A binder for this site on the Type I-E CRISPR-associated protein Cse2/CasB has to cover a mostly helical surface where arginines lie among tyrosines, leucines and small polar residues. Each side chain it brings must suit neighbours that may be charged, greasy or both. All structures and outcomes here are computed predictions, and none has been tested at the bench.

Target sequence: MSTAQQQAQDEPSREAGFVNGIIKRCRDDNGLAARLRRADNPATEYQSWEALAAWNVDLERDDQRLPFATVAAAIARAKAETNGILSMGRAIAACYDDGNQSDQAKARLRRLLACDDLPELCRILRPLLTLIESRVAQPLDYVRLLKQLRQFGMALRKGDDVWKQNIKAQWAQEFYGHKVETGEAA

Starting design, a 91-residue minibinder: MSLREQIRRLLRRIREAMRMVRSGDPDRRAEVDDEVTQDMVDFFKRNPGVRPAFEELFQEFLLNIAEMSPDEKLAHLRRFRRRFRRLLRRA

Predicted structure:
């Protein structure tokens, strides 16, 4: 592997380019933001198709259309100003005062982990992302989420159950992976 | 904007959503549902001290609105309207 390939790993991914572009476009164009906010609802998703196609999203492929539409809608709904660092599992825990010890938070995670197809996953994610938006001020890592959803869809298309379970393990690790902080002094 | 004006705005949006529950135009209903949902999200982010009194109702609404029947949606919107009217009288 050459140095150029290592430096290419630092270049914006397709997912990062999309997320940052959607953030900028939604800030500059309220009409577009309104259409994208509706991208994850079957009754209104057609309003987003021109924009998604302009980003080279294949609208006939569920494993492209659904991840990109879901994340674009979440960005538009949150009025995100930047990609954040908050992972999906951490965000679910952050919705509840008891964090990852909350029975309600655990129930949200279990529902997400129970999904076995991409349309179901995206249907579950829409209300969950709205809950996160309503309770959590820290910006979500939309790039990470978009990568996870695309990989989940690709795993399903290839029939790769190990890969699918690895994506679910990532969400579980994000949720459980830190002990509850007690506010201890150094 | 004052808390009273924010509540009045929410009540107008809730009434609009209730009128649209049985509209024959599915995409207009979805737009109105999105608008009222987002207005509530914004309201509770602006007014976090108010949210505990609504928490169970609001979480139930957020998690289930896409799959609510017209009757279920009306029932939820009526509960919101009643609670926001009560809050307005005390604000």
């Amino acid at each position: 592997m050459s140095t150029a390939q290592q430096q290419a790993q630092d270049e914006p991914s397709r997912e990062a380019g999309f997320v940052n572009g959607i953030i900028k476009r939604c800030r500059d164009d309220n009409g577009l933001a309104a259409r994208l906010r509706r991208a994850d609802n079957p009754a209104t998703e057609y309003q987003s198709w021109e924009a998604l196609a302009a980003w080279n999203v294949d609208l006939e492929r569920d494993d492209q259309r659904l991840p990109f539409a879901t994340v674009a809608a979440a960005i538009a709904r949150a009025k995100a100003e930047t990609n954040g660092i908050l992972s999906m599992g951490r965000a679910i825990a952050a919705c509840y005062d008891d964090g990852n010890q909350s029975d309600q938070a655990k129930a949200r995670l279990r529902r997400l982990l129970a999904c076995d197809d991409l349309p179901e996953l995206c249907r579950i994610l829409r209300p969950l992302l709205t809950l996160i938006e309503s309770r959590v001020a820290q910006p979500l890592d939309y790039v990470r989420l978009l990568k996870q959803l695309r990989q989940f869809g690709m795993a399903l298309r290839k029939g790769d159950d190990v890969w699918k379970q690895n994506i679910k393990a990532q969400w579980a690790q994000e949720f459980y992976g830190h002990k509850v902080e007690t506010g201890e002094a150094a | 904007m004052s808390l009273r004006e924010q509540i009045r705005r929410l009540l107008r949006r809730i009434r609009e959503a209730m009128r649209m529950v049985r509209s024959g135009d599915p995409d207009r209903r979805a737009e109105v549902d999105d608008e009222v949902t987002q207005d509530m999200v914004d309201f509770f982010k602006r007014n976090p001290g108010v949210r505990p009194a609504f928490e169970e109702l609001f979480q139930e609404f957020l998690l289930n609105i896409a799959e609510m029947s017209p009757d279920e949606k009306l029932a939820h919107l009526r509960r919101f309207r009643r609670r926001f009217r009560r809050l307005l009288r005390r604000a």

The binder meets the target with its second and third helices. Each variant carries one or more swaps and is compared with the parent sequence, meaning the best design so far.

The first variant is Q59M. Binder Gln59, in helix 3, hydrogen bonds to the target's Tyr96 and Gln104 and rests against the tyrosine. The variant ranks worse. Methionine stays against Tyr96 and reaches Leu131, but both hydrogen bonds disappear, suggesting that extra greasy contact does not make up for a polar tip.

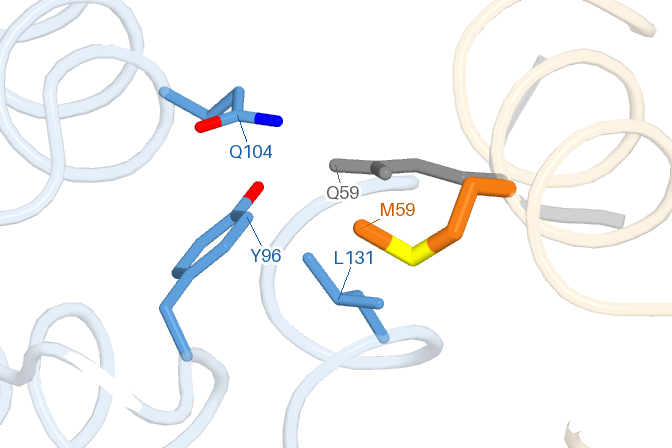
Q59M beside target Tyr96, Gln104 and Leu131, with the old side chain gray, the new one orange and target residues blue. Dashes in these pictures mark polar contacts in a single prediction; the text follows the consensus of the predictions, so the two can differ.

A30S and R51Y come together. Binder Ala30, in helix 2, grazes target Asn41, Ala43 and Thr44, while Arg51, in helix 3, hydrogen bonds to target Ser134 and lies against the like-charged Arg135. The pair ranks far worse. The serine bonds to Asn41, and the tyrosine keeps only the contact with Arg135. Binder Asp34 also loses target Arg37, and binder Gln38 its bond to target Arg77. Helix 2 may have shifted, though neither swap can be singled out.

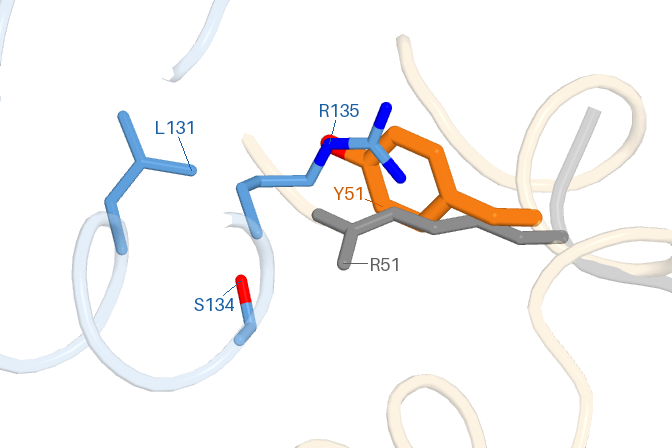
R51Y with target Leu131, Ser134 and Arg135.

Next are E31Q and L63K. Binder Glu31 forms a salt bridge with target Arg38 and a hydrogen bond with Gln47, and binder Leu63 sits against target Arg108 and Pro127. This variant ranks far worse, and its position on the target is uncertain. One swap removes a charge partner and the other puts a positive charge near an arginine, so either could be responsible.

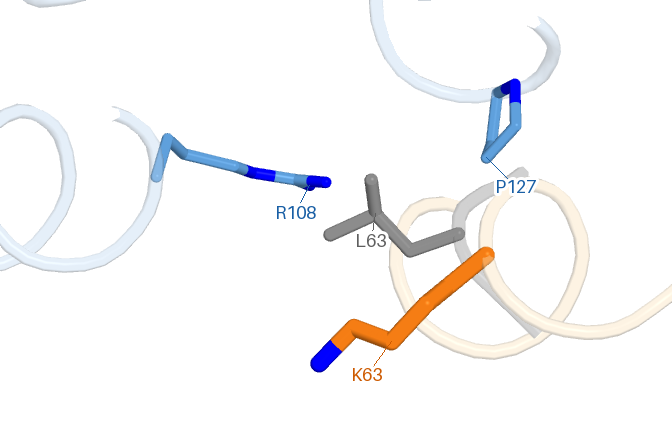
L63K with target Arg108 and Pro127.

E35R with E55Y replaces binder glutamates that form salt bridges to target Arg38 and Arg135, respectively. The result ranks far worse, with no reliable placement of the binder. Giving up both acids while adding a positive charge plausibly makes a poor match for these arginines.

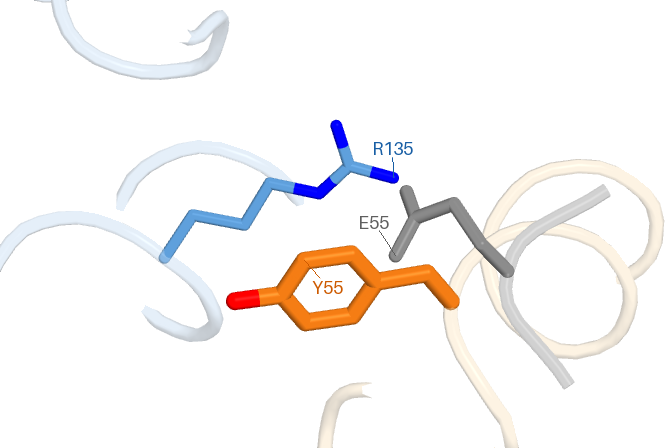
E55Y with target Arg135.

A30H puts a ring where the binder's alanine lightly brushes target Asn41, Ala43 and Thr44. It ranks worse. The histidine leans on Ala43, and new contacts appear elsewhere, including a hydrogen bond from binder Asp34 to target Asn41. However, binder Asp27 loses its bond to target Tyr46, and binder Glu31 and Asp34 fit less closely against target Arg38 and Arg37. The ring probably nudges helix 2 out of place.

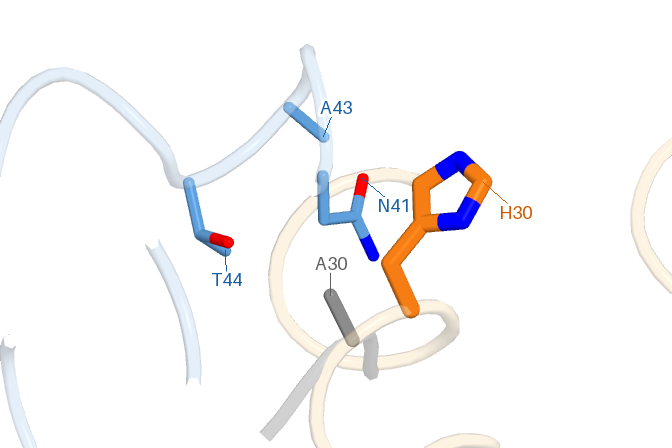
A30H with target Asn41, Ala43 and Thr44.

E35L changes only the binder's Glu35, a salt-bridge partner of target Arg38. On its own, this swap ranks far worse and leaves the binding arrangement unresolved. Leucine has a similar bulk but no charge, so the carboxylate appears to be what matters here.

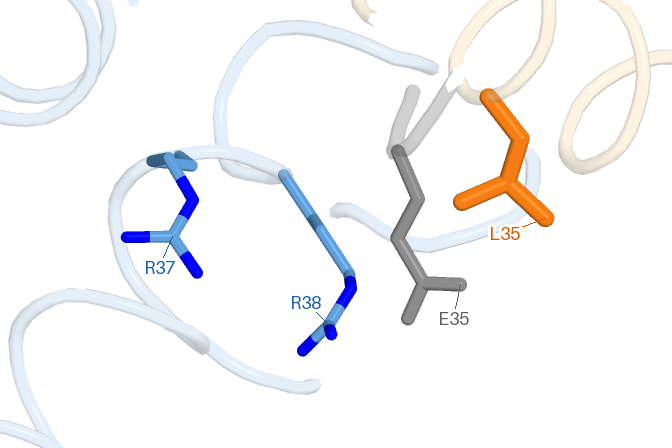
E35L with target Arg37 and Arg38.

P26E and K45R alter opposite ends of the binder's helix 2, where Pro26 skims target Ala43 and Lys45 pairs with target Glu133. Together they rank worse. The new glutamate still only skims Ala43, and the arginine keeps the salt bridge. Elsewhere, binder Glu31 loses its salt bridge to target Arg38, and binder Gln59 its bond to target Gln104. The local contacts do not explain these losses.

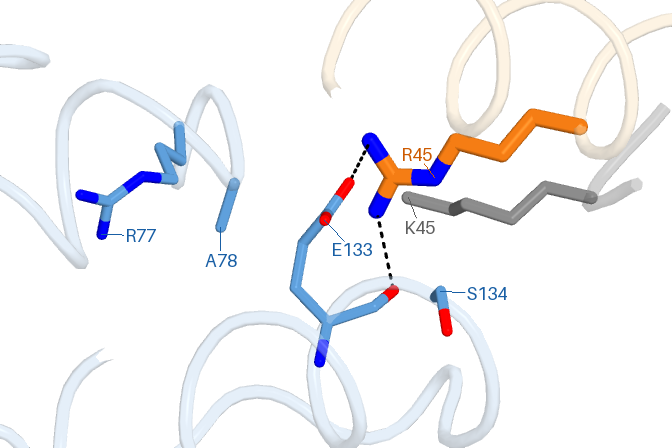
K45R with target Arg77, Ala78, Glu133 and Ser134.

A30V places a branched side chain at the binder's light contact with target Asn41, Ala43 and Thr44. The variant ranks worse than the parent sequence. Valine nestles against Asn41 and Thr44, and binder Asp34 and Gln59 gain contacts with target Arg38 and Arg135, respectively. Yet binder Glu31 and Glu35 both lose their salt bridges to Arg38, so added bulk again seems to disturb the neighbours.

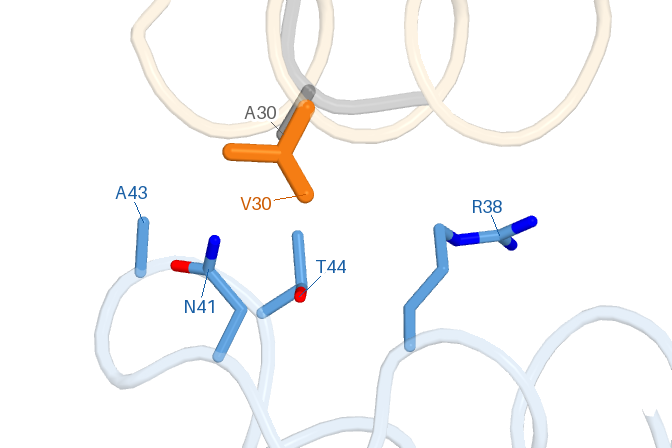
A30V with target Arg38, Asn41, Ala43 and Thr44.

In T37H with K45E, binder Thr37 starts out only just touching target Thr130, and binder Lys45 is paired with target Glu133. The combination ranks far worse, and the model cannot settle on a complex. Reversing the charge would set one glutamate against another, a likely penalty, although the larger histidine could also contribute.

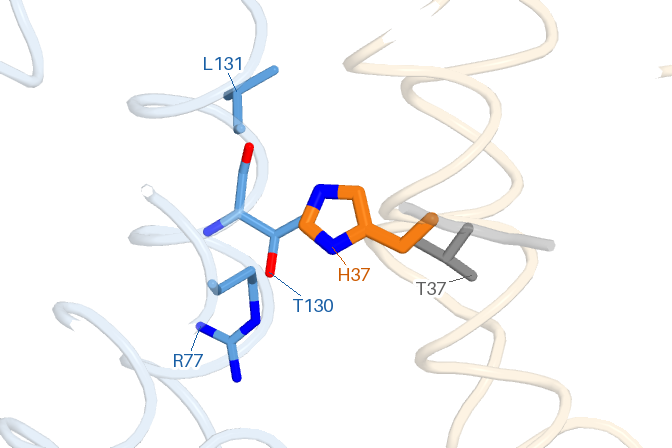
T37H laid onto the parent's pose, with target Arg77, Thr130 and Leu131.

L63V shortens the binder leucine that lies against target Arg108 and Pro127. Although the chemistry stays hydrophobic, it ranks far worse and yields no dependable pose. Valine may be too short to reach this patch, and branching next to the backbone also suits a helix less well.

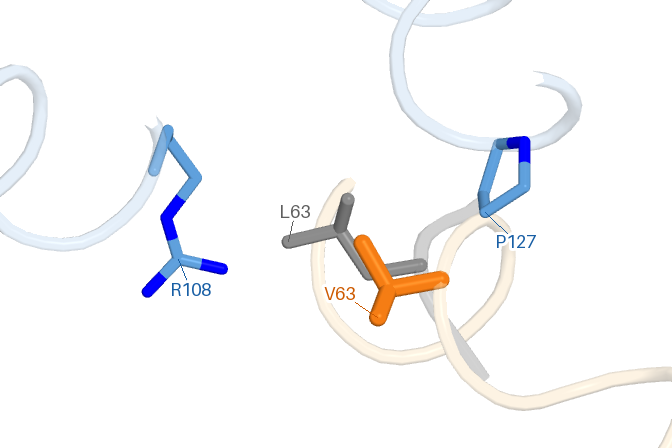
L63V laid onto the parent's pose, with target Arg108 and Pro127.

D27E and R51D change binder Asp27, which hydrogen bonds to target Tyr46, and binder Arg51, which contacts target Ser134 and Arg135. The variant ranks about the same, and the parent sequence stays. Glu27 bonds to both Tyr46 and Gln47 and lies against the tyrosine, while Asp51 makes no lasting contact. Binder Gln59 also loses target Tyr96, and binder Asp34 loosens from target Arg37. Gains and losses may cancel, or both swaps may matter little.

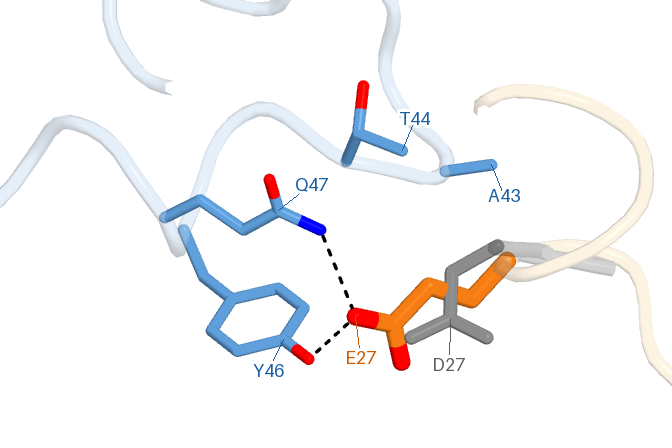
D27E with target Ala43, Thr44, Tyr46 and Gln47.

R51D then appears with L62E. In the parent sequence, Arg51 meets target Ser134 and Arg135, and Leu62 rests on target Thr130 and Leu131. This pairing ranks far worse, without a trustworthy placement. Since R51D was tolerated alongside D27E, suspicion falls on L62E, which pushes a charge into a largely nonpolar contact, but it is not tested alone.

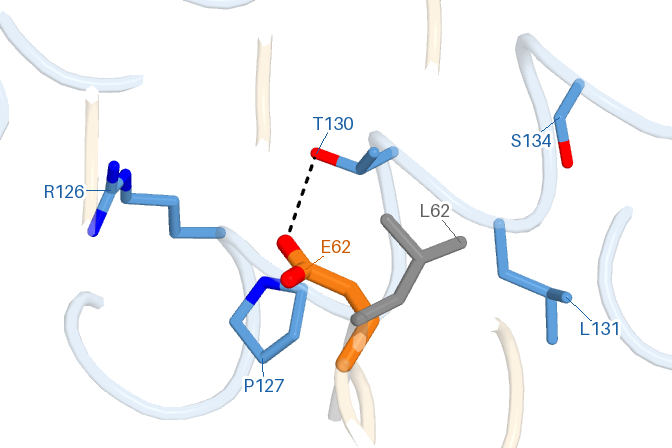
L62E with target Arg126, Pro127, Thr130, Leu131 and Ser134.

Q59A trims away the binder amide that bonds to target Tyr96 and Gln104. It ranks far worse. Alanine makes only glancing contact with target Leu131 and Arg135, and a new backbone hydrogen bond between binder Glu55 and Arg135 does not compensate. Given the milder drop with methionine, this position seems to need both reach and polarity.

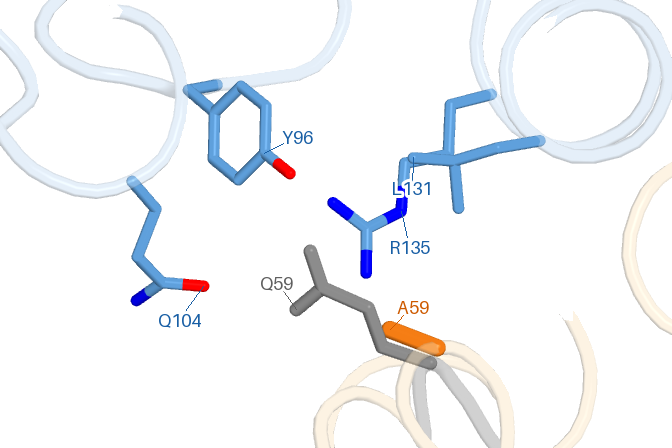
Q59A with target Tyr96, Gln104, Leu131 and Arg135.

D34E and Q38A sit a turn apart in helix 2. Binder Asp34 pairs with target Arg37, and binder Gln38 lies along target Arg77 and bonds to its backbone. The variant ranks worse. Glu34 bridges to both target Arg37 and Arg38, but the new alanine has no steady partner, and binder Gln59 loses its bond to target Gln104. The lost glutamine contacts may outweigh the added salt bridge.

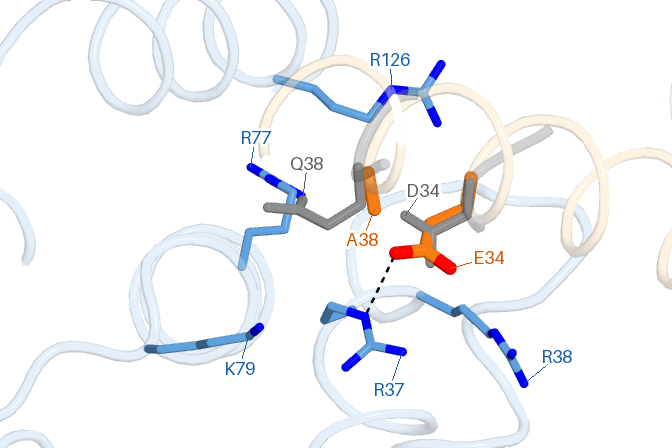
D34E and Q38A with target Arg37, Arg38, Arg77, Lys79 and Arg126.

E35R with Q38R replaces the binder's Glu35, paired with target Arg38, and its Gln38, bonded to the backbone of target Arg77. The design ranks far worse, and where it would sit is unclear. Repulsion from the target's arginines is a reasonable inference, though losing the acid at 35 was already costly with leucine.

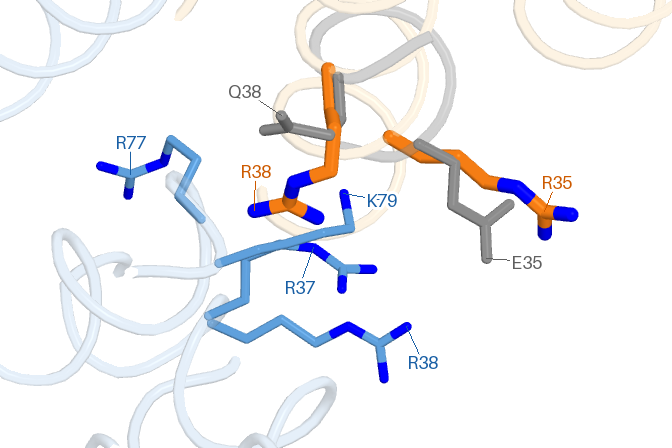
E35R and Q38R laid onto the parent's pose, with target Arg37, Arg38, Arg77 and Lys79.

A30M brings a long, flexible side chain to the spot where binder Ala30 grazes target Asn41, Ala43 and Thr44. This one ranks far worse, with no convincing complex. Every replacement tried here is larger than alanine, and every variant carrying one falls behind, which suggests that there is little spare room.

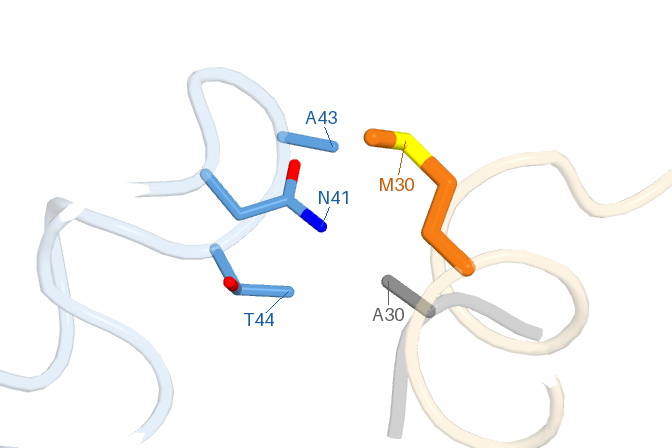
A30M with target Asn41, Ala43 and Thr44.

Q59E turns the binder amide that bonds to target Tyr96 and Gln104 into an acid of similar shape. The variant ranks better and becomes the parent sequence. Glu59 gives up Gln104 but keeps the bond and close contact with Tyr96, touches Leu131, and forms salt bridges with target Arg108 and Arg135. It probably succeeds by retaining glutamine's reach and polarity while answering the nearby positive charges. Other contacts rearrange: binder Asp34 leaves target Arg37 for Asn41, and binder Gln38 gains a bond to target Glu133.

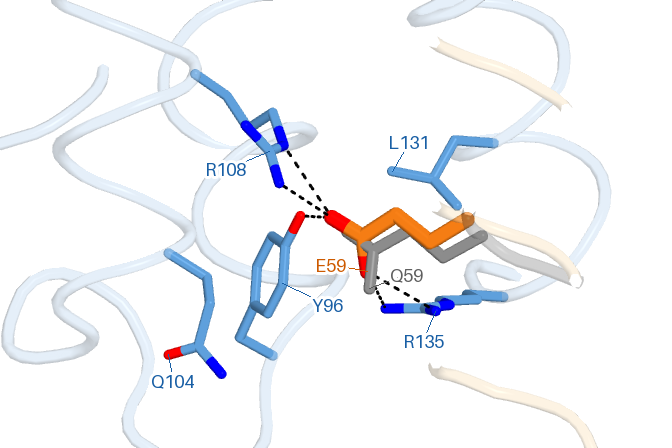
Q59E with target Tyr96, Gln104, Arg108, Leu131 and Arg135.

D27E and L63F are made on this Glu59 background. Binder Asp27 bonds to and lies against target Tyr46, and binder Leu63 contacts target Arg108 and Pro127. The pair ranks better, and both swaps are kept. Glu27 adds a hydrogen bond to target Gln47. Phe63 holds the leucine's contacts and extends to target Leu128 and Leu131, while binder Glu59 settles against Arg108. The ring plausibly fills a patch that valine could not reach, but the gain cannot be divided between the swaps.

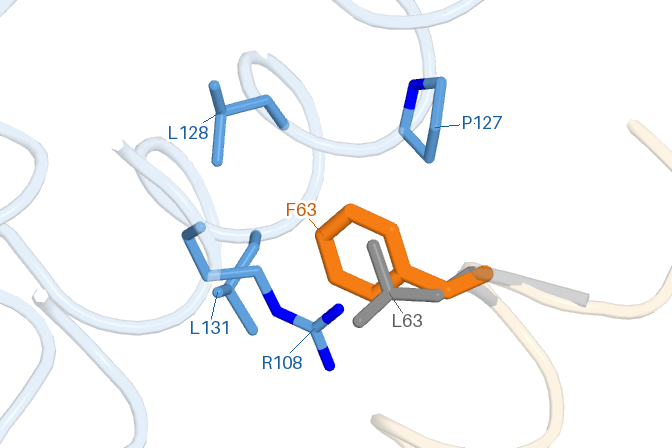
L63F with target Arg108, Pro127, Leu128 and Leu131.

The best design overall carries D27E, Q59E and L63F. It ranks far better than the start, and its interface is predicted with confidence.

Final sequence: MSLREQIRRLLRRIREAMRMVRSGDPERRAEVDDEVTQDMVDFFKRNPGVRPAFEELFEEFLFNIAEMSPDEKLAHLRRFRRRFRRLLRRA

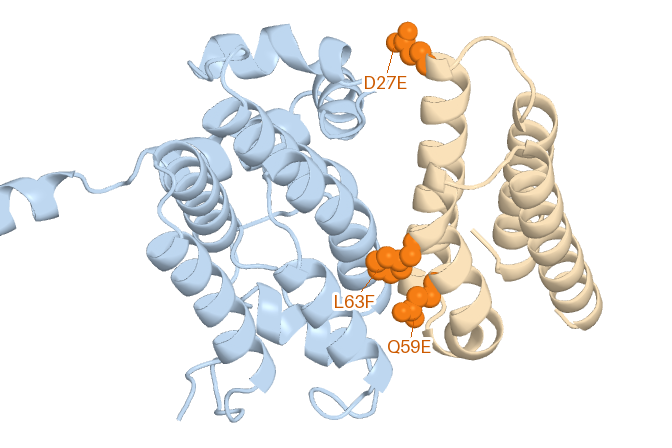
The whole final complex, with the target pale blue, the binder pale orange and side chains that differ from the start as orange spheres.

For this target, the predictions favor acids facing the arginines, together with a well-filled hydrophobic patch. The clearest cases are binder Glu35 against target Arg38, and binder Glu59 reaching target Tyr96, Arg108 and Arg135. Binder Leu62 and Phe63 cover the patch around target Pro127 and Leu131, where sizeable nonpolar side chains appear to fit best.

With less direct support, since they were changed only in pairs, the predictions favor binder Glu31 near target Arg38, Glu55 near target Arg135, Glu27 by target Tyr46 and Gln47, Gln38 by target Arg77, and Lys45 opposite target Glu133. They argue against enlarging binder Ala30, shortening position 59 or 63, removing the acid at 35, or putting charge at 62 or 63. A swap that gains a local contact can still rank worse, so the neighbouring salt bridges and hydrogen bonds deserve checking too.